# Fitting a minibinder to a quinoa F-box protein

The starting design is an 88-residue minibinder that rests two of its helices against a largely helical surface of its target, the putative F-box protein At1g67623 from Chenopodium quinoa.

Target sequence: MEVEVKRRKFTTCMVDILPSEVLATILSFVAKSSPADLFRCKLSCKRLRRIAEEKGVLQQIHLRWIKARISWPHRQAAEKFFMKCVENEHPEALLEFGFRQYFNTLVVDEGLTMLERATELQNSVAAYVVSLIYIYTGEEERGVKLLENTINSIGSAGIV

Starting design: MSLKNLTPEERKEIIEKLDKLEKKFGKKDFPNYFKFGKKLLKKNPNGLIYDAFKFLLLYIYLYYSLYLGEPSEKAKKIIKEIEEELFK

Modelled complex:
């Protein structure tokens, strides 16, 4: 018991000692390589939980993990976390939510705003969508210019 | 890259293909995207713009079926028909 208490106190002290920037860097790596382990870190310590929810950490989680049903106990938990990623400007989440709002739910102003933000964050697929929307709405020169710039910046890698 | 406009005949054929795909797949999943594509083609007959529309349509189905997990049998069928109708 005394040895276990000392190990737990030592581990807690090391987490408390490290600067938040260092912990965010570590958690960003964890988020990118193993989102499940990121969530285990969040459950282990309140400080790690707060840092794991920072914009820079959340943006490292691959959307495929966020969308995988096996990652979540129920649909509401998955949707809640997806929306947290949208609110924290995760570029792929902005693309998906923006596309859904524009083309499925027809909340076109919100959808376009989110797609434009994803474009500013260098999401090339969002740039394609925004370019076509501009052409559709009558801003043809703006849309064509964006389309050409997007194609040039991608080169031959513009296809999925 | 050539900036060629589609002929009236080519546009008619493409609109018919989009109508076919919309009737088969588009009403539930992406009801407004096929409508968007048809109106886009009417406003600007540029082949490059249509090519961008085709690749984005294919990307959406690939994204939902391959990138986010194992594709459903419905998604595989949609992808195959998009490829056969628009990319041949």
């Amino acid at each position: 018991m005394e040895v276990e208490v000392k190990r737990r106190k030592f581990t807690t002290c090391m987490v408390d000692i490290l600067p938040s920037e260092v912990l965010a860097t570590i958690l960003s790596f964890v988020a990118k390589s193993s989102p499940a382990d990121l969530f285990r870190c969040k459950l282990s310590c309140k400080r790690l939980r707060r840092i794991a929810e920072e914009k820079g950490v959340l943006q490292q989680i691959h959307l495929r993990w966020i969308k995988a049903r096996i990652s979540w106990p129920h649909r509401q938990a998955a949707e809640k976390f997806f929306m947290k990623c949208v609110e924290n400007e995760h570029p792929e989440a902005l693309l998906e939510f923006g596309f859904r709002q524009y083309f499925n739910t027809l909340v076109v102003d919100e959808g376009l705003t989110m797609l434009e933000r994803a474009t500013e964050l260098q999401n090339s697929v969002a740039a394609y969508v925004v370019s076509l929307i501009y052409i559709y709405t009558g801003e043809e020169e703006r849309g064509v210019k964006l389309l050409e710039n997007t194609i040039n910046s991608i080169g031959s890698a513009g296809i999925v | 890259m050539s900036l060629k406009n589609l002929t009236p005949e080519e546009r008619k054929e493409i609109i018919e293909k989009l109508d076919k795909l919309e009737k088969k797949f588009g009403k539930k999943d992406f009801p407004n995207y096929f409508k968007f594509g048809k109106k886009l083609l009417k406003k600007n007959p540029n082949g490059l713009i249509y090519d961008a529309f085709k690749f984005l349509l294919l990307y959406i189905y690939l994204y939902y079926s391959l990138y986010l997990g194992e594709p459903s049998e419905k998604a595989k069928k949609i992808i195959k028909e998009i490829e056969e109708e628009l990319f041949k």

From binder helix 2, Y33, F36 and L40 cover a hydrophobic patch that includes target F99, F103, L132 and Y136. The preceding loop supplies N32, which hydrogen-bonds to the target backbone. Along helix 3, binder A52, L56, Y59 and I60 meet target Y128, V129, V125 and F99, respectively.

All structures and changes in binding here are computed, not measured. Each variant makes one replacement in the best binder so far, called the reference.

## The central helices

Would you keep the F53M variant or drop it?

Result: Drop it; predicted binding suffers. On helix 3, both phenylalanine and methionine only graze target L132, and binder L3 gains a contact with target E148. These contacts do not explain the loss, though the ring may help support the binder's own fold.

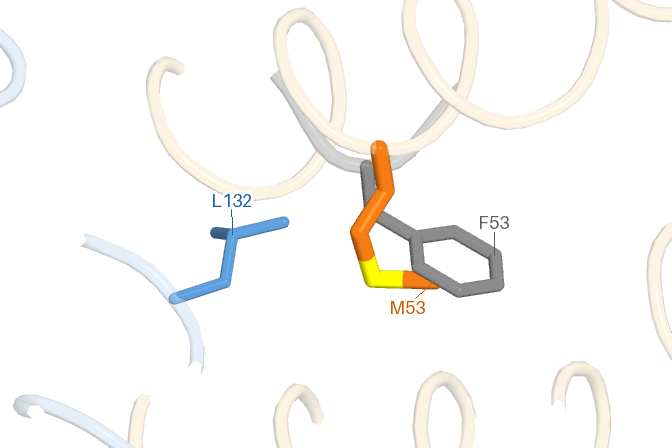
F53M beside target L132, with the old side chain in gray, the new one in orange and the target in blue. These views use one predicted model apiece and draw its polar contacts as dashes; the description keeps to bonds found in a majority of the models.

If the binder carried K39L, would its binding get stronger?

Result: No, it is predicted to weaken sharply. K39 on helix 2 lies against target Y136, whereas the leucine variant cannot be placed reliably on the target. Losing the charged, water-friendly tip may matter, but there are no dependable new contacts to judge by.

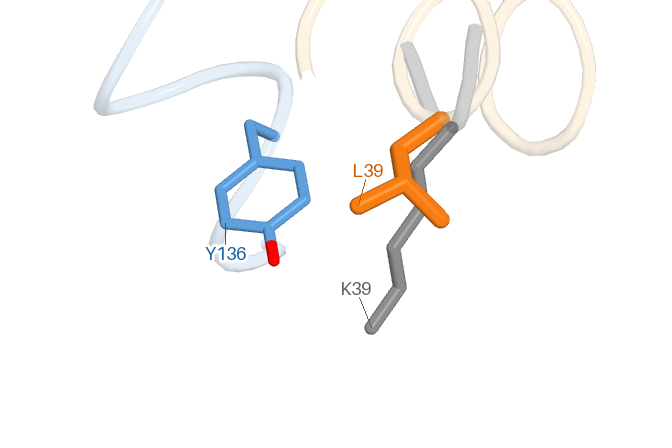
K39L beside target Y136.

What is the net effect of altering the reference to give the L62A variant?

Result: A net gain in predicted binding, and this variant becomes the reference. Neither side chain at this helix 3 position makes lasting contact with the target. The benefit is presumably indirect, perhaps because small, helix-favoring alanine lets the helix settle better.

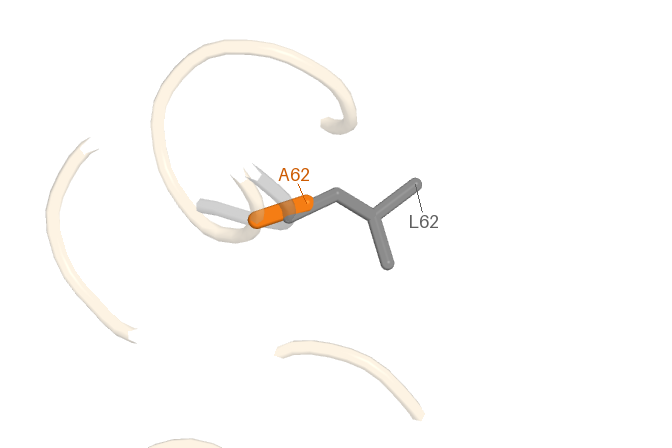
L62A, with no target residue near enough to show.

## The loops and neighboring helix faces

Is binding preserved, improved or reduced following N32G?

Result: Greatly reduced, according to the prediction. In the loop before helix 2, N32 hydrogen-bonds to the backbone of target F103 and rests against target F103 and L106. Glycine keeps none of this, and binder F55 also loses touch with target Y128. The asparagine appears to anchor the loop.

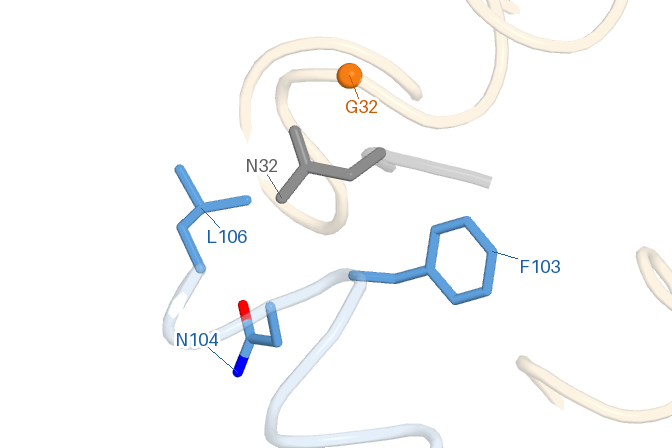
N32G with target F103, N104 and L106.

Should K39E be considered a gain-of-binding variant?

Result: No, its predicted effect is neutral, so K39 stays. Glutamate lies against target Y136 as lysine does, while binder P31 picks up target N104 and binder N32 lets go of target L106. Since either charge serves and leucine fares badly, the position seems to suit a long side chain with a polar end.

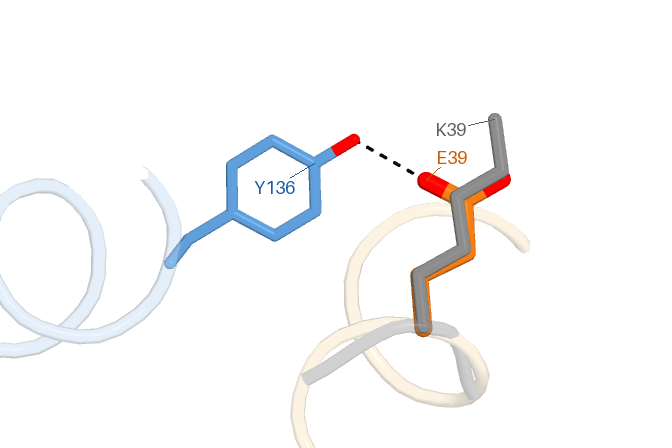
K39E beside target Y136.

Is the L68N variant predicted to improve on the reference?

Result: Yes, an improvement is predicted, and L68N joins L62A in the reference. In the loop after helix 3, leucine leans on target K67, whereas asparagine lightly brushes target K67, A68, R69 and I70. A smaller, polar residue may sit more comfortably along this positively charged stretch, although such faint contacts leave the cause uncertain.

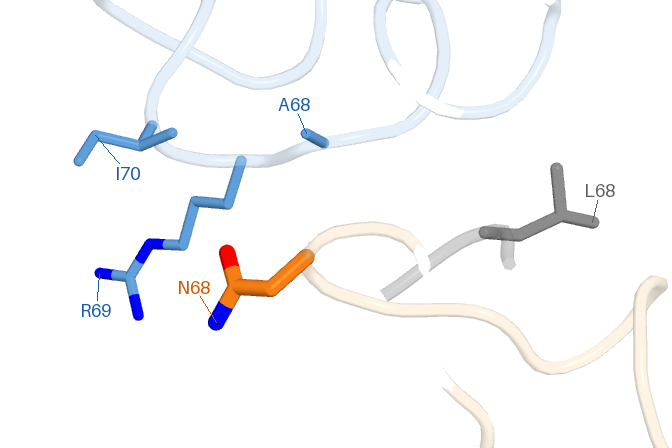
L68N near target A68, R69 and I70, with the old binder overlaid on the new pose.

Would you keep or drop D29E?

Result: Drop it; computed binding suffers. At the end of helix 1, aspartate just reaches target N104, while glutamate finds no stable partner on the target. The charge is unchanged, so the extra length may fit poorly, but so faint a contact explains little.

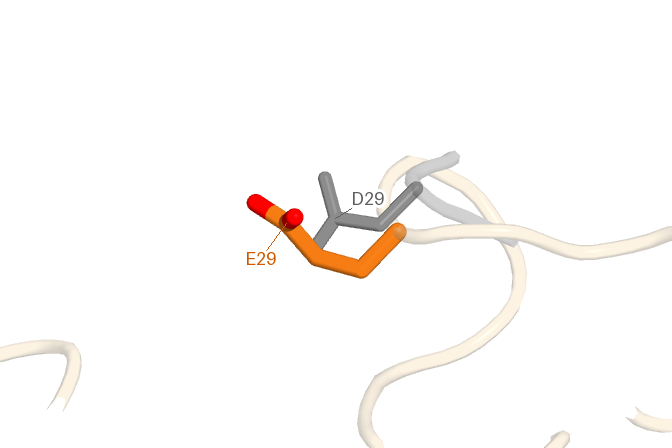
D29E, with no target residue close enough to appear.

Would the binder hold the target more strongly if it carried Y67N?

Result: No, binding is expected to stay about the same, and Y67 remains. Neither residue at this loop position steadily engages the target. Binder N32 again loses its contact with target L106, which suggests that this contact is dispensable.

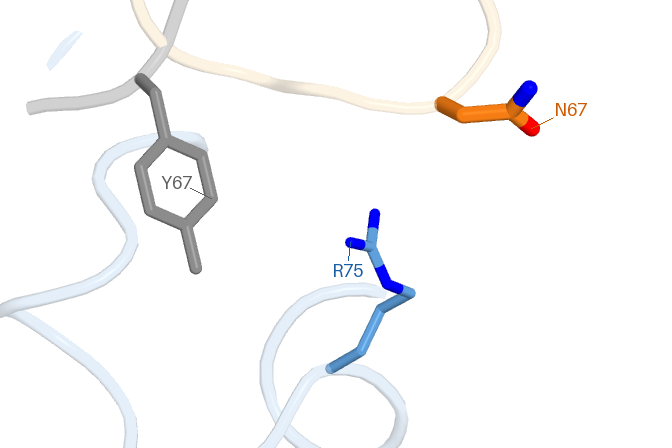
Y67N near target R75, with the old binder overlaid on the new pose.

What net effect does A52N have on binding?

Result: A large predicted loss. On helix 3, alanine nestles against target Y128 and L132. Asparagine keeps the first but trades the second for target L147. Elsewhere, binder F55 loses target V125, while binder Y63 and Y64 gain contacts with target E96. A larger, polar group probably fits this hydrophobic spot badly and shifts the helix.

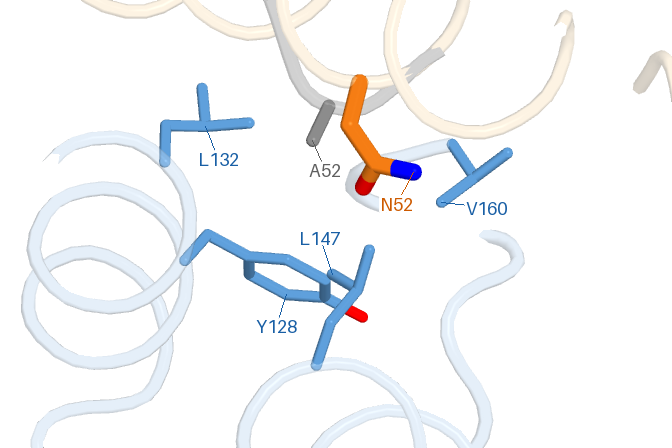
A52N among target Y128, L132, L147 and V160.

Does N32L preserve, improve or reduce binding?

Result: It reduces modelled binding. Leucine maintains the loop's packing against target F103 and L106, but its side chain cannot hydrogen-bond to the target backbone. The loss is milder than with glycine, suggesting that both the packing and the hydrogen bond contribute.

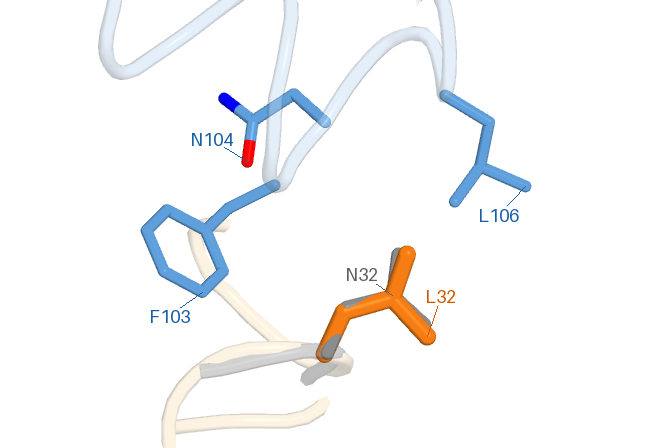
N32L with target F103, N104 and L106.

## Around the target's aromatic patch

Does Y64V count as a gain-of-binding variant?

Result: No, it is predicted to be neutral, and Y64 stays. This helix 3 tyrosine touches target E96 and F99, and its backbone hydrogen-bonds to target R100. Valine retains target E96 and makes a backbone hydrogen bond to target K67 instead, while binder N68 gains a bond to the backbone of target R69. The gains and losses may cancel.

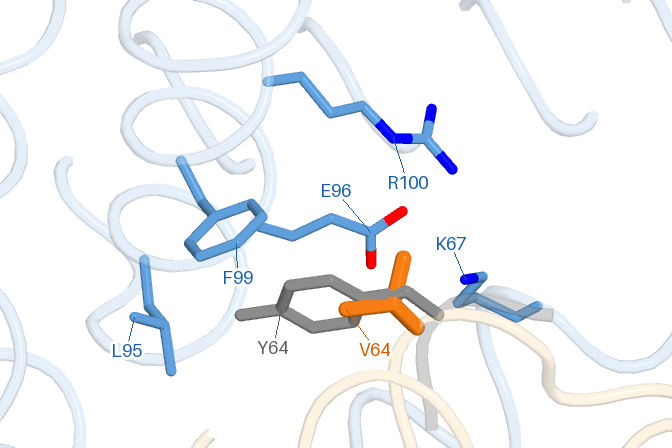
Y64V with target K67, L95, E96, F99 and R100.

Is F36W expected to be an improvement on the reference?

Result: No, the two are roughly equal in predicted binding, so F36 stays. Either ring reaches from helix 2 to target F103, L132, I133 and Y136. The patch apparently has room for tryptophan but offers it no new partners.

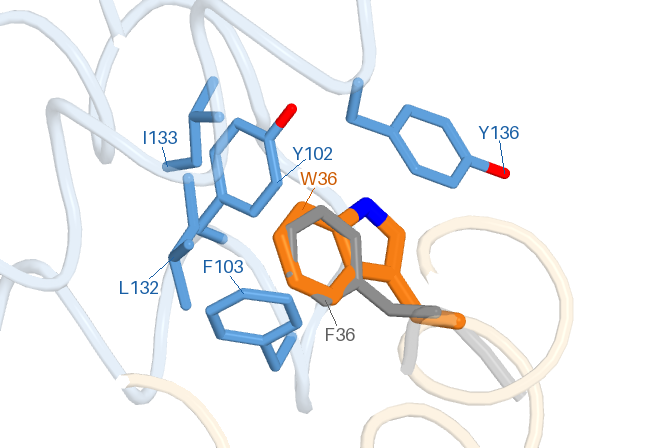
F36W among target Y102, F103, L132, I133 and Y136.

Is the I60K variant one to keep or to drop?

Result: Keep it; predicted binding improves, and I60K enters the reference. Like isoleucine, lysine on helix 3 lies against target F99, but it also forms a salt bridge with target E96. Its hydrocarbon stem and positive tip plausibly suit a ring and an acid side by side. Other contacts shift too: binder Y63 gains target L63, and binder L66 gains target R64 and K67, while binder F30 leaves target F99 and binder Y64 leaves target E96.

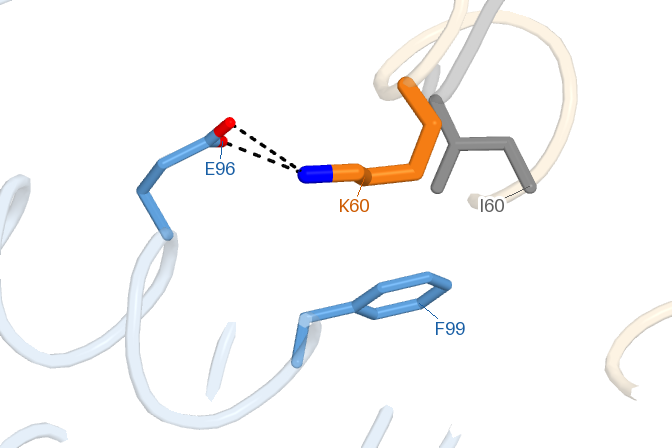
I60K beside target E96 and F99.

## The end of helix 3 and its loop

If the binder carried Y63F, would binding strengthen?

Result: No, computed binding stays about the same, and Y63 is retained. Both rings rest against target L63 and R64. Phenylalanine adds packing and a backbone hydrogen bond with target K67, to no evident benefit. The tyrosine hydroxyl seems unnecessary at this helix 3 position.

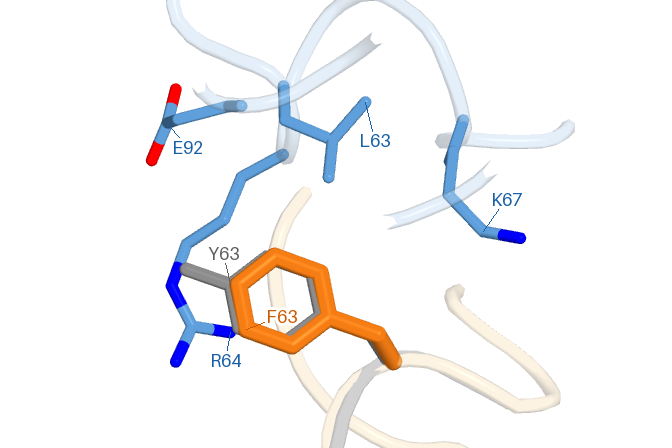
Y63F with target L63, R64, K67 and E92.

What is the net effect of introducing Y67D into the reference?

Result: No net effect is predicted, so Y67 stays. In this reference, the loop tyrosine touches target I70 and forms backbone-to-backbone hydrogen bonds with target R69 and I70. Aspartate loses these contacts, while binder F30 regains target F99. Either that compensates or the loop contacts contribute little.

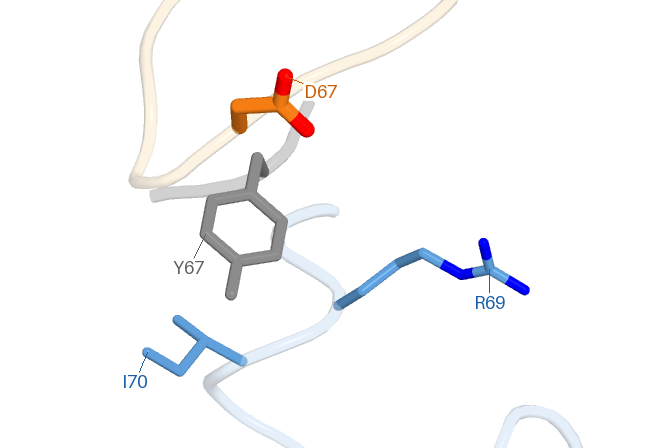
Y67D near target R69 and I70.

## The whole interface

The best design carries I60K, L62A and L68N. Its predicted binding is far better than that of the starting design, and its interface is modelled with confidence.

Final design: MSLKNLTPEERKEIIEKLDKLEKKFGKKDFPNYFKFGKKLLKKNPNGLIYDAFKFLLLYKYAYYSLYNGEPSEKAKKIIKEIEEELFK

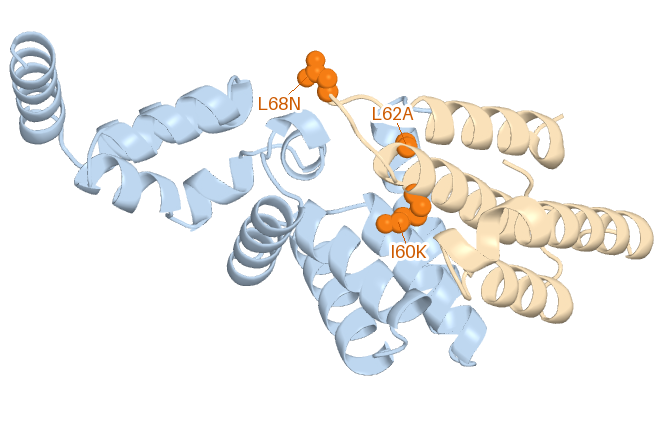
The final complex, with the target in pale blue, the binder in pale orange and the side chains from I60K, L62A and L68N as orange spheres.

The predictions favor a hydrophobic center with polar partners around it. Binder Y33, F36 and L40 on helix 2, with F55, L56 and Y59 on helix 3, cover the target's nonpolar surface. Binder position 36 accepts phenylalanine or tryptophan, while position 52 favors small alanine against target Y128 and L132.

Around that center, they favor asparagine at binder position 32 to bond with the backbone of target F103, and lysine at 60 to reach target E96 and F99. Alanine at binder position 62 and asparagine at 68 are each preferred to leucine. Position 39 takes either charge, and positions 63, 64 and 67 tolerate the replacements tried.

The changes to avoid in the binder, by these predictions, are removing the hydrogen-bonding side chain at 32, putting leucine at 39 and crowding asparagine into 52. Binder F53 and D29 also fare better than their conservative replacements, even though they scarcely meet the target.